# Designing a minibinder against a YCII-related domain

How does a small protein grip a surface crowded with charges? The target, a YCII-related domain-containing protein from the Terrabacteria group, presents a helical site where arginine, lysine and glutamate mingle with a few nonpolar residues. Water already solvates charged groups well, so a binder must compensate for whatever water it displaces.

The target sequence, which may be one domain of the full protein: MALFIVQLRFTDNERRLRVRPKHREYLASLHAAGKLVTAGPWVDDTGALLIYNVADEAELRRLLADDPYTPEDVYEIAELREWRPLFPLSAAGTSSPPSPSSGNAPSPAGQ

The starting minibinder, 91 residues long: NNVYSPAFRAELVSDIADAFEYSLKQAIEKNPGASPAEIIKKVLDNMEDVLKDFAEDMFLEAVDKVFKKNPELSGYESSAKKQVKDWYANN

Predicted structure:
Amino acid sequence: MALFIVQLRFTDNERRLRVRPKHREYLASLHAAGKLVTAGPWVDDTGALLIYNVADEAELRRLLADDPYTPEDVYEIAELREWRPLFPLSAAGTSSPPSPSSGNAPSPAGQ
Amino acid sequence: NNVYSPAFRAELVSDIADAFEYSLKQAIEKNPGASPAEIIKKVLDNMEDVLKDFAEDMFLEAVDKVFKKNPELSGYESSAKKQVKDWYANN
């Protein structure tokens, strides 16, 4: 498995806002499948950073092609690079153990 | 998929609300003199994909959030709720 960073630059706010709920639903599905470590927009909302956990760049390109943002032409790829973290990342789909008085199943981490 | 945590569902509702608010304000600005019903029709025509992809209750929650946040736009609220409900009844 390889880690890739992708940075997006947003290019159309009206179309992007309409698609964003589908996009976030898609990202949540990738996170639950262990394909997305984390994602989020820049604080000024002009773009986003995504960190993928995939077999290779070909899989990454397929996941990007399936993103609801892609057919709407609402972003450009500012950066796409394989990445080697110096420190451990949290595993996707891992959560803290529940307290002894609460028996919840693990839930997916972040978005 | 309907396994959303309450927090994640709230984020999706907020996303729908942001899109609705943006489209509503744009439609009002660009169509001076249009009736509330005409403005809402333009907004929902632009948001048809969102209507198709998300449940009526989520969309109506988003509409409620927008009008609570923007009380000056209250004149559009009844048209918005009516037309959203009508859309789901016919689709």
């Amino acid at each position: 498995m390889a880690l890739f960073i992708v940075q997006l630059r947003f290019t159309d706010n009206e179309r992007r806002l309409r698609v964003r709920p589908k996009h976030r639903e898609y990202l949540a599905s990738l996170h639950a499948a262990g394909k997305l470590v984390t994602a989020g927009p820049w604080v000024d909302d002009t773009g986003a950073l995504l960190i993928y956990n995939v077999a290779d760049e070909a899989e990454l390109r397929r996941l990007l092609a399936d993103d609801p943002y892609t057919p709407e032409d609402v972003y450009e790829i500012a950066e796409l690079r394989e990445w080697r973290p110096l420190f451990p990342l949290s595993a996707a789909g891992t959560s803290s153990p529940p307290s002894p008085s609460s028996g919840n199943a693990p839930s997916p981490a972040g978005q | 998929n309907n396994v959303y945590s309450p927090a994640f569902r709230a984020e999706l509702v907020s996303d729908i609300a942001d899109a609705f608010e943006y489209s509503l304000k744009q439609a009002i600005e660009k169509n001076p003199g249009a009736s509330p019903a005409e403005i809402i029709k333009k907004v929902l025509d632009n948001m048809e994909d969102v209507l198709k992809d998300f449940a009526e209750d989520m969309f109506l929650e988003a509409v409620d959030k927008v009008f609570k946040k923007n009380p000056e736009l209250s004149g559009y609220e009844s048209s918005a709720k009516k037309q959203v409900k009508d859309w789901y009844a016919n689709n």

All structures and binding outcomes here come from prediction, and none has been measured. Each candidate makes one substitution in the working design, the best version so far, and is compared with it.

## Asn46→Ile

What happens when a polar amide in the binder's second helix becomes a branched hydrocarbon? Asn46→Ile is predicted to be neutral. The asparagine has a backbone hydrogen bond with target Arg18, whereas the isoleucine rests against that arginine. One modest contact seems to replace another, and the starting sequence remains the working design.

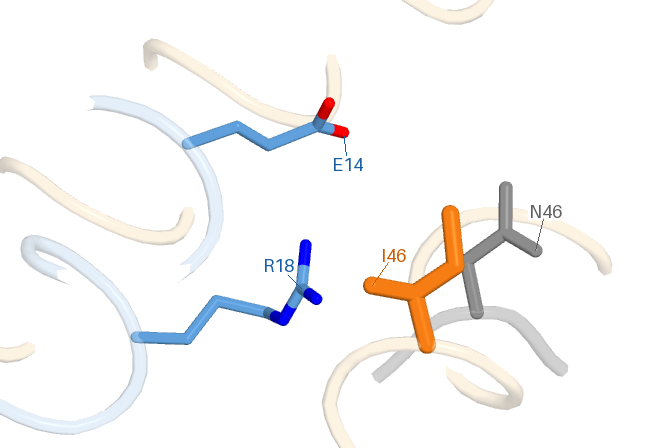
Asn46→Ile beside target Glu14 and Arg18, with the old side chain in gray, the new one in orange and target residues in blue. Each close-up shows one of several predicted models, with close polar atoms joined by dashes; some don't hold up in repeat predictions, and the text doesn't count them.

## Phe54→Tyr

Does adding a hydroxyl to a ring in a binder loop matter? Phe54→Tyr ranks better and is carried forward. Phenylalanine lies against target Pro21 and Lys22. Tyrosine keeps the proline contact, hydrogen-bonds to the Lys22 backbone, and both touches and hydrogen-bonds to target Glu25. The likely advantage is a ring that still covers nonpolar surface while its tip satisfies polar groups.

Elsewhere, binder Leu12 reaches target Glu25 and binder Tyr22 reaches target Asn13, while binder Ile16 parts from the proline.

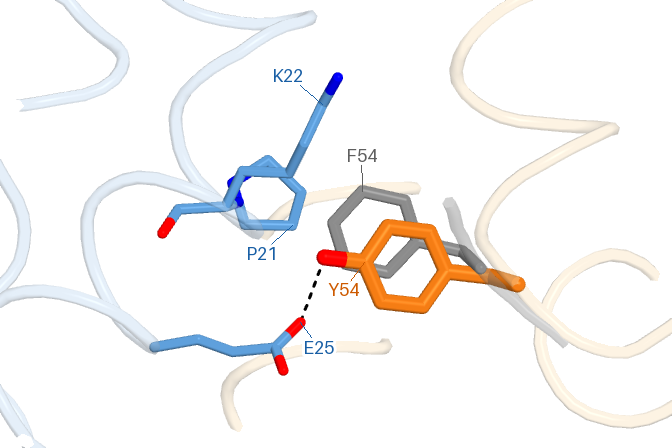
Phe54→Tyr with target Pro21, Lys22 and Glu25.

## Asp15→Trp

How does the first helix take a large aromatic group in place of a small acid? Asp15→Trp is predicted to be strongly deleterious and is dropped. The aspartate nestles against target Arg20, Pro21 and Arg24, forming salt bridges with both arginines. With tryptophan, the binder cannot be placed reliably on the target, so there are no new contacts to inspect. Bulk in a confined space, on top of the lost charge pairing, is a plausible cause.

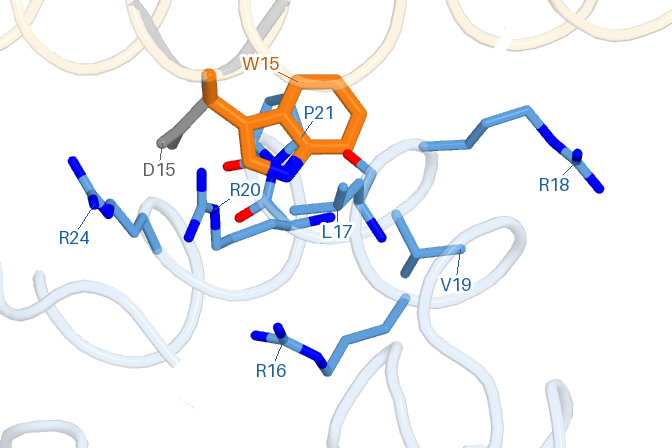
Asp15→Trp laid onto the earlier design's pose, near target residues including Arg20, Pro21 and Arg24.

## Glu11→Met

What if another acid in the first helix gives way to a flexible, nonpolar side chain? Glu11→Met outperforms the working design by a wide margin in silico and is adopted. Glutamate forms a salt bridge with target Arg24, and methionine packs against that same residue instead. Arginine has a hydrocarbon stem as well as a charged tip, and covering it may be worth more here than an ion pair that competes with water.

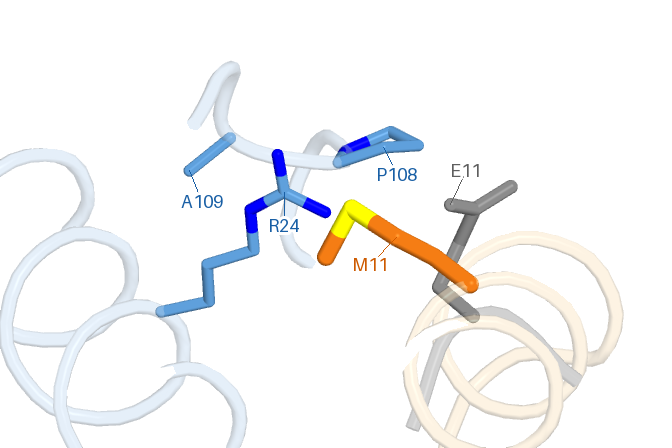
Glu11→Met with target Arg24, Pro108 and Ala109.

## Asn46→Phe

How does an aromatic ring fare at binder position 46? The predicted effect of Asn46→Phe is positive, and it joins the working design. In the current model, asparagine hydrogen-bonds to target Glu14 and Arg18 and leans on the arginine. Phenylalanine lies against both, with a backbone hydrogen bond to Arg18. Since isoleucine makes little difference here, the benefit may come from a broad, flat ring that spans two target side chains.

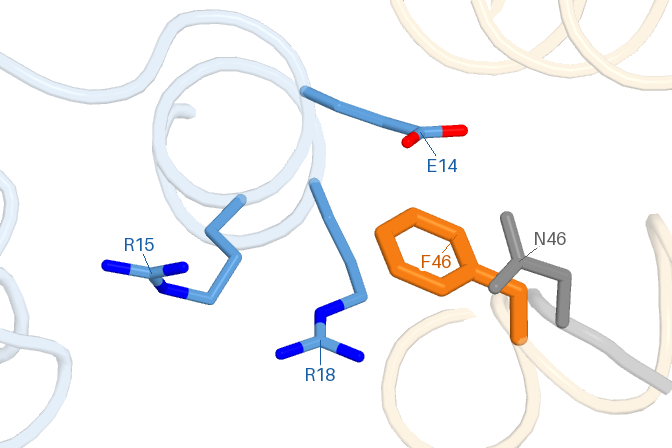
Asn46→Phe with target Glu14, Arg15 and Arg18.

## Tyr54→Met

What does methionine do in place of the loop tyrosine? Tyr54→Met ranks far worse, so tyrosine stays. Its side chain contacts target Pro21, Lys22 and Glu25, with hydrogen bonds to Glu25 and to the backbone of the other two. The methionine variant yields no dependable model of the complex. Presumably a flexible thioether can reproduce neither the ring's shape nor the hydroxyl's bonding.

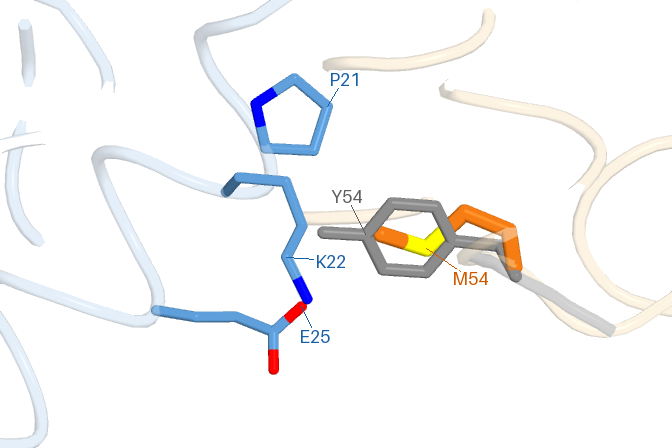
Tyr54→Met superimposed on the earlier design's pose, with target Pro21, Lys22 and Glu25.

## Gln26→Arg

Does a positive charge farther along the first helix change anything? Gln26→Arg is predicted to be beneficial and is kept. Glutamine only grazes target Glu14, while arginine forms a salt bridge with it. Extra reach and a complementary charge appear to turn a marginal contact into a useful one.

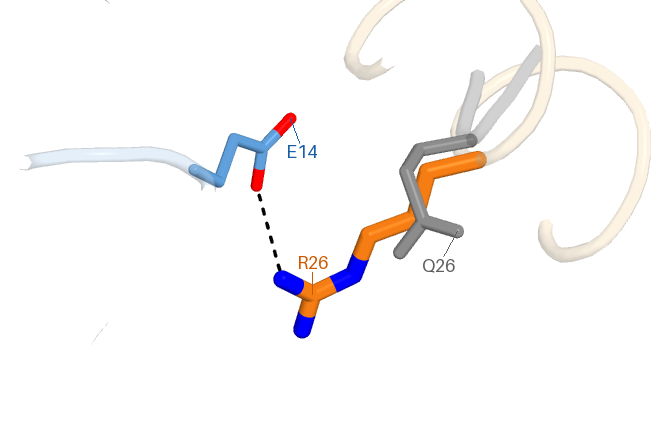
Gln26→Arg with target Glu14.

## Phe46→Asn

With that arginine installed, what comes of restoring the original residue at binder position 46? Phe46→Asn underperforms in silico, and phenylalanine is retained. Asparagine hydrogen-bonds to target Glu14 and Arg18, and keeps both the packing and the backbone bond with Arg18. It gives up the ring's packing against Glu14, however. This suggests that covering the patch counts for more than adding hydrogen bonds that water could also supply.

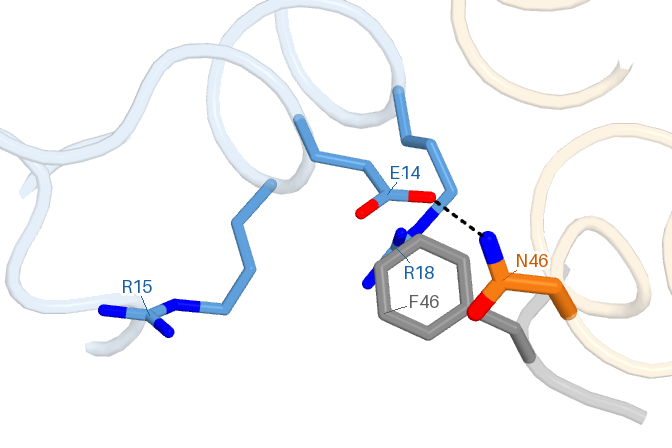
Phe46→Asn with target Glu14, Arg15 and Arg18.

## Phe46→Arg

And a long, positively charged side chain in the same place? Phe46→Arg is predicted to be harmful and is set aside. The new arginine makes a salt bridge with target Glu14, and the backbone bond to target Arg18 persists, but the ring's packing on both is gone. Charge pairing apparently does not repay that loss, perhaps partly because the target's own arginine is so near.

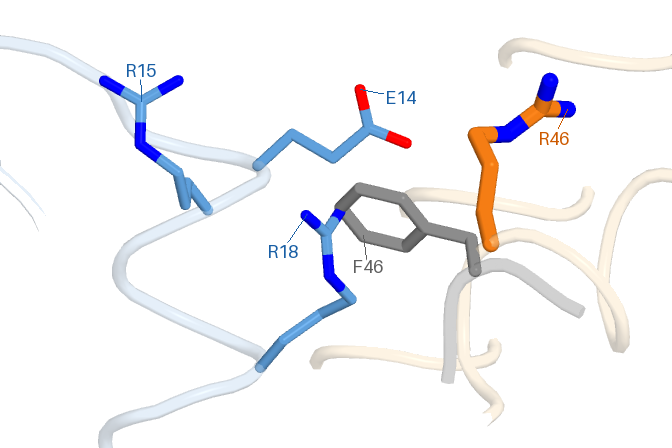
Phe46→Arg with target Glu14, Arg15 and Arg18.

## Arg26→Lys

Does it matter which basic residue occupies binder position 26? Arg26→Lys ranks about the same, so the working design keeps arginine. Lysine preserves the salt bridge with target Glu14 and also rests against it, while binder Tyr54 loses its packing with target Lys22. What seems to count is a positive charge on a long tether, which either residue provides.

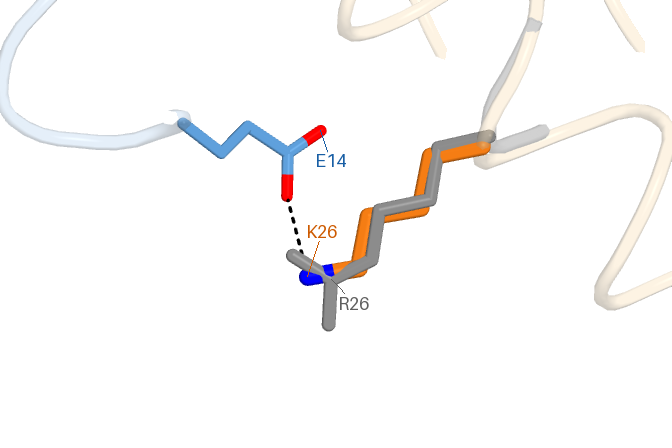
Arg26→Lys with target Glu14.

## Phe8→Lys

What follows when lysine replaces a ring early in the first helix? The predicted effect of Phe8→Lys is strongly negative, and the ring stays. Phenylalanine covers target Glu25 and Ala28, whereas lysine forms a salt bridge with Glu25.

The change spreads to the neighbours. Binder Tyr4 and Leu12 no longer pack against target Glu25, and binder Met11 leaves target Arg24, although binder Asp53 gains a salt bridge with target Lys22. The phenylalanine probably organizes a cluster of packing side chains that the new ion pairs cannot replace.

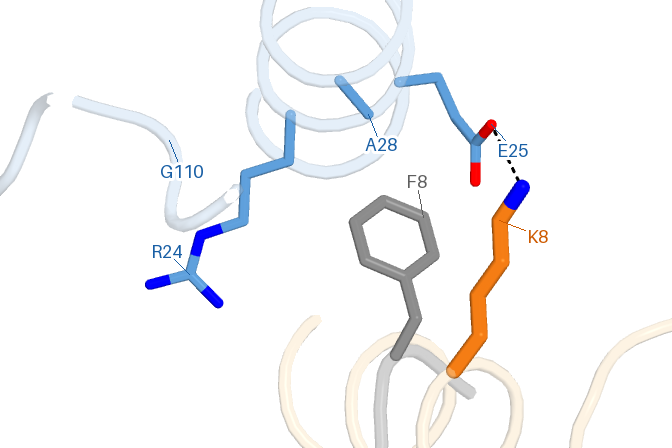
Phe8→Lys with target Arg24, Glu25, Ala28 and Gly110.

## Tyr54→Glu

How does the loop respond to an acid at binder position 54? Tyr54→Glu underperforms severely in silico and is discarded. Tyrosine's packing and hydrogen bonds around target Pro21, Lys22 and Glu25 give way to a carboxylate close to Glu25. Repulsion between like charges probably adds to the cost, though the methionine result suggests that losing the ring and its hydroxyl is damaging enough.

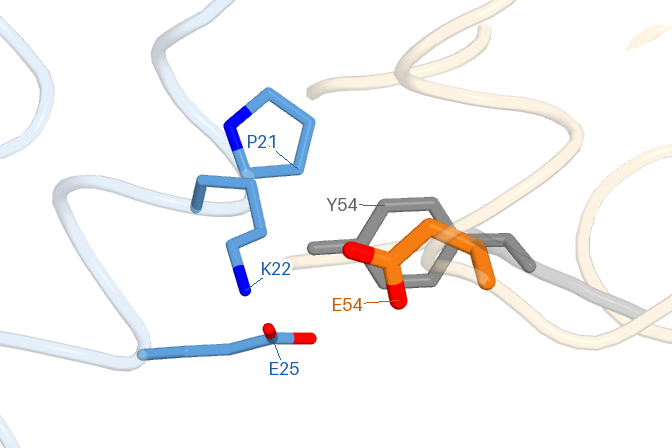
Tyr54→Glu with target Pro21, Lys22 and Glu25.

## Ala10→Glu

What about putting that acid in place of an alanine in the first helix? Ala10→Glu is predicted to be harmless, with no gain that would change the working design. Neither residue makes a lasting contact with the target, which is consistent with a position outside the interface.

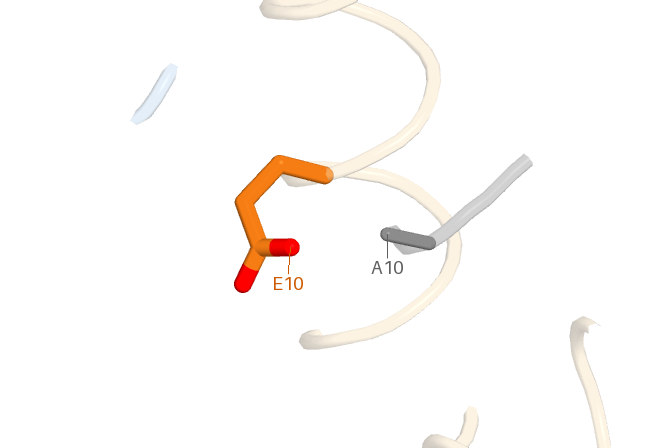
Ala10→Glu, with no target residue close enough to be drawn.

## Asp15→Ser

How does a small, uncharged polar residue do at binder position 15? Asp15→Ser is predicted to be neutral, and aspartate remains. Serine gives up the salt bridges and packing with target Arg20 and Arg24, but still touches target Pro21 and hydrogen-bonds to Arg24. Binder Ile16 also regains contact with the proline. The negative charge thus looks dispensable when the replacement is compact and can hydrogen-bond, which points toward size as tryptophan's problem.

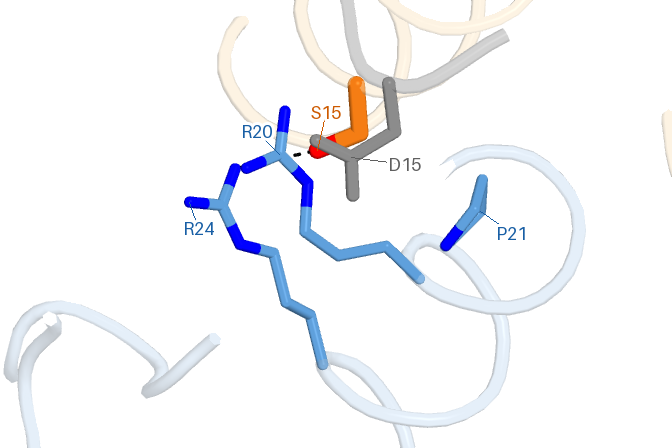
Asp15→Ser with target Arg20, Pro21 and Arg24.

## Asp15→Lys

What if the charge at this position is reversed? Asp15→Lys ranks far worse and goes no further. No trustworthy bound arrangement emerges, so any explanation rests on the aspartate's surroundings. Lysine would bring a longer, positive side chain up to target Arg20 and Arg24, likely replacing attraction with repulsion and crowding.

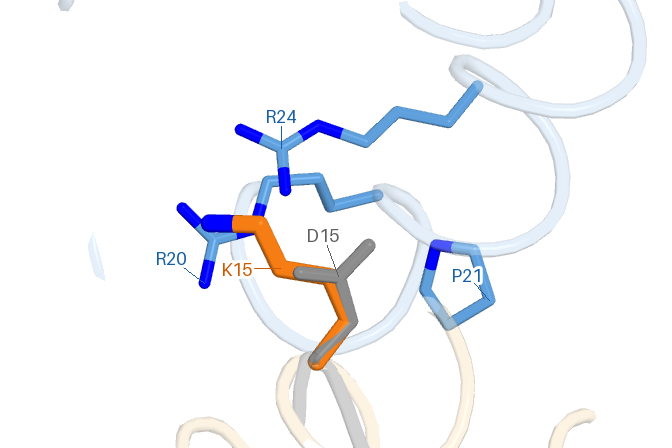
Asp15→Lys overlaid on the earlier design's pose, with target Arg20, Pro21 and Arg24.

## Asp53→Pro

What does proline do at the end of the second helix? Asp53→Pro is predicted to be very harmful, so aspartate is kept. Aspartate lies against target Lys22, which proline merely brushes. Next door, binder Tyr54 loses its packing with Lys22 and its hydrogen bond to target Glu25. Proline restricts the backbone and lacks an amide hydrogen, so it may distort the segment that positions the tyrosine.

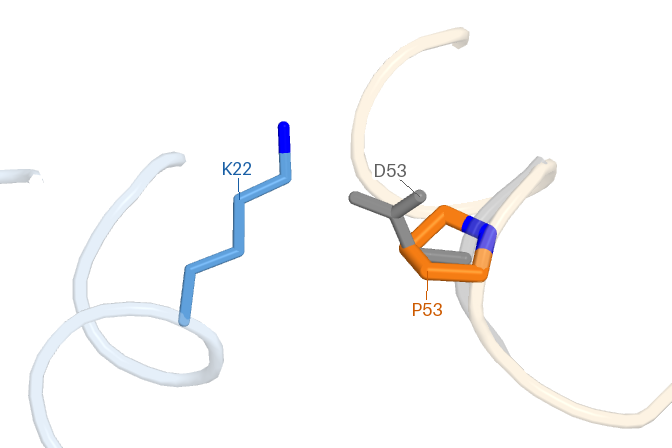
Asp53→Pro with target Lys22.

## Ala19→Trp

How does the middle of the first helix respond when a methyl side chain grows into a double ring? Ala19→Trp has a large negative predicted effect and is not adopted. Alanine sits against target Leu17. Tryptophan touches target Glu14, Leu17 and Arg18, but the binder shifts on the target.

Binder Tyr22 loses target Asn13 and Leu17, and binder Phe46 loses its backbone bond with Arg18. In exchange, Tyr22 hydrogen-bonds to Glu14, binder Phe8 meets target Arg24, and binder Asp53 forms a salt bridge with target Lys22. The large ring seems to wedge the binder out of a better fit, despite these new contacts.

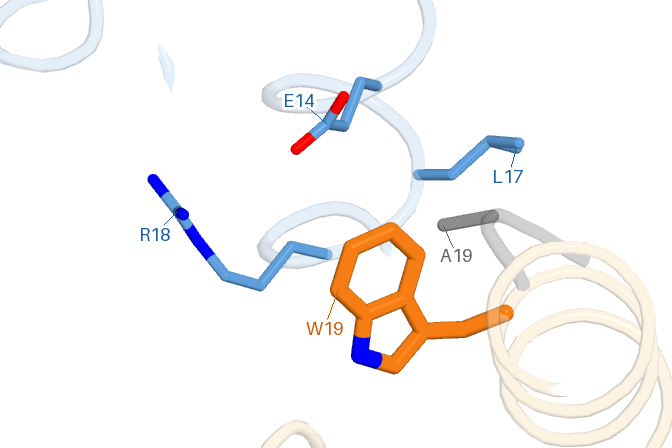
Ala19→Trp with target Glu14, Leu17 and Arg18.

## Phe46→Asp

Where does a short acid stand among the options at binder position 46? Phe46→Asp ranks worse, leaving phenylalanine in place. The backbone bond to target Arg18 survives, and binder Met47 now touches that arginine, but the ring's packing disappears and a negative charge sits near target Glu14. Since asparagine and arginine also fall short, lost coverage is the likely common cause, with repulsion a possible extra cost here.

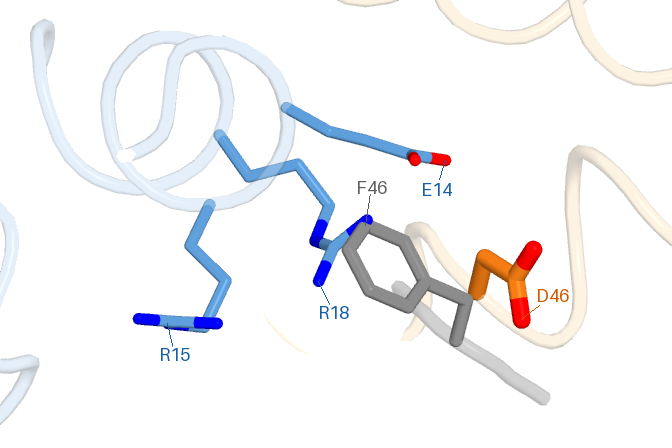
Phe46→Asp with target Glu14, Arg15 and Arg18.

## Lys85→Arg

Does exchanging one basic residue for another in the fourth helix register? Lys85→Arg is predicted to be neutral, and the working design is unchanged. Neither side chain engages the target consistently and the charge is conserved, so the interface probably has little to respond to.

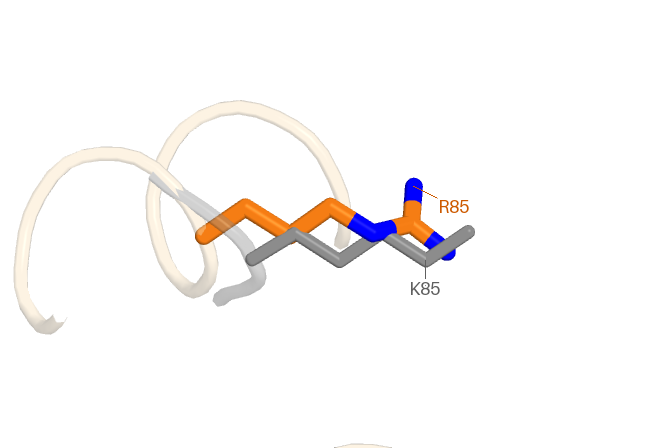
Lys85→Arg, with no target residue near enough to show.

## The resulting design

The best design overall carries Glu11→Met, Gln26→Arg, Asn46→Phe and Phe54→Tyr. It ranks far better than the start, and its interface is predicted with confidence.

Its sequence: NNVYSPAFRAMLVSDIADAFEYSLKRAIEKNPGASPAEIIKKVLDFMEDVLKDYAEDMFLEAVDKVFKKNPELSGYESSAKKQVKDWYANN

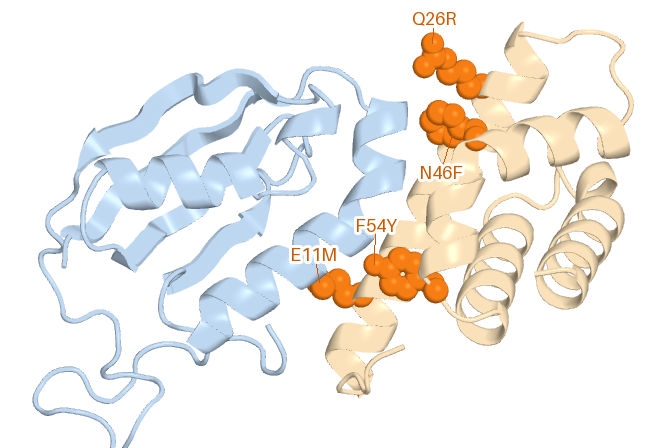
The whole final complex, with the target in pale blue, the binder in pale orange and the side chains that differ from the start as orange spheres.

## What this target wants from a binder

Although the site is highly charged, the predictions favor covering much of it with aromatic and nonpolar side chains. On the binder, that means phenylalanine at position 8 over target Glu25 and Ala28, methionine at 11 against target Arg24, and phenylalanine at 46 across target Glu14 and Arg18. Binder position 54 does best with tyrosine, which combines packing and hydrogen bonding around target Pro21, Lys22 and Glu25. Binder Tyr4, Leu12, Tyr22 and Val50 extend the modelled packing, though no candidate tests them.

Polar preferences are local. Binder position 26 favors arginine or lysine opposite target Glu14, and position 15 favors a small residue, aspartate or serine, beside target Arg20 and Arg24. Binder positions 10 and 85 tolerate the substitutions tried.

The predictions disfavor bulk at binder positions 15 and 19, proline at 53, and charges placed next to like charges on the target. They also weigh against trading a well-seated aromatic ring for a polar side chain, even when the trade gains a salt bridge.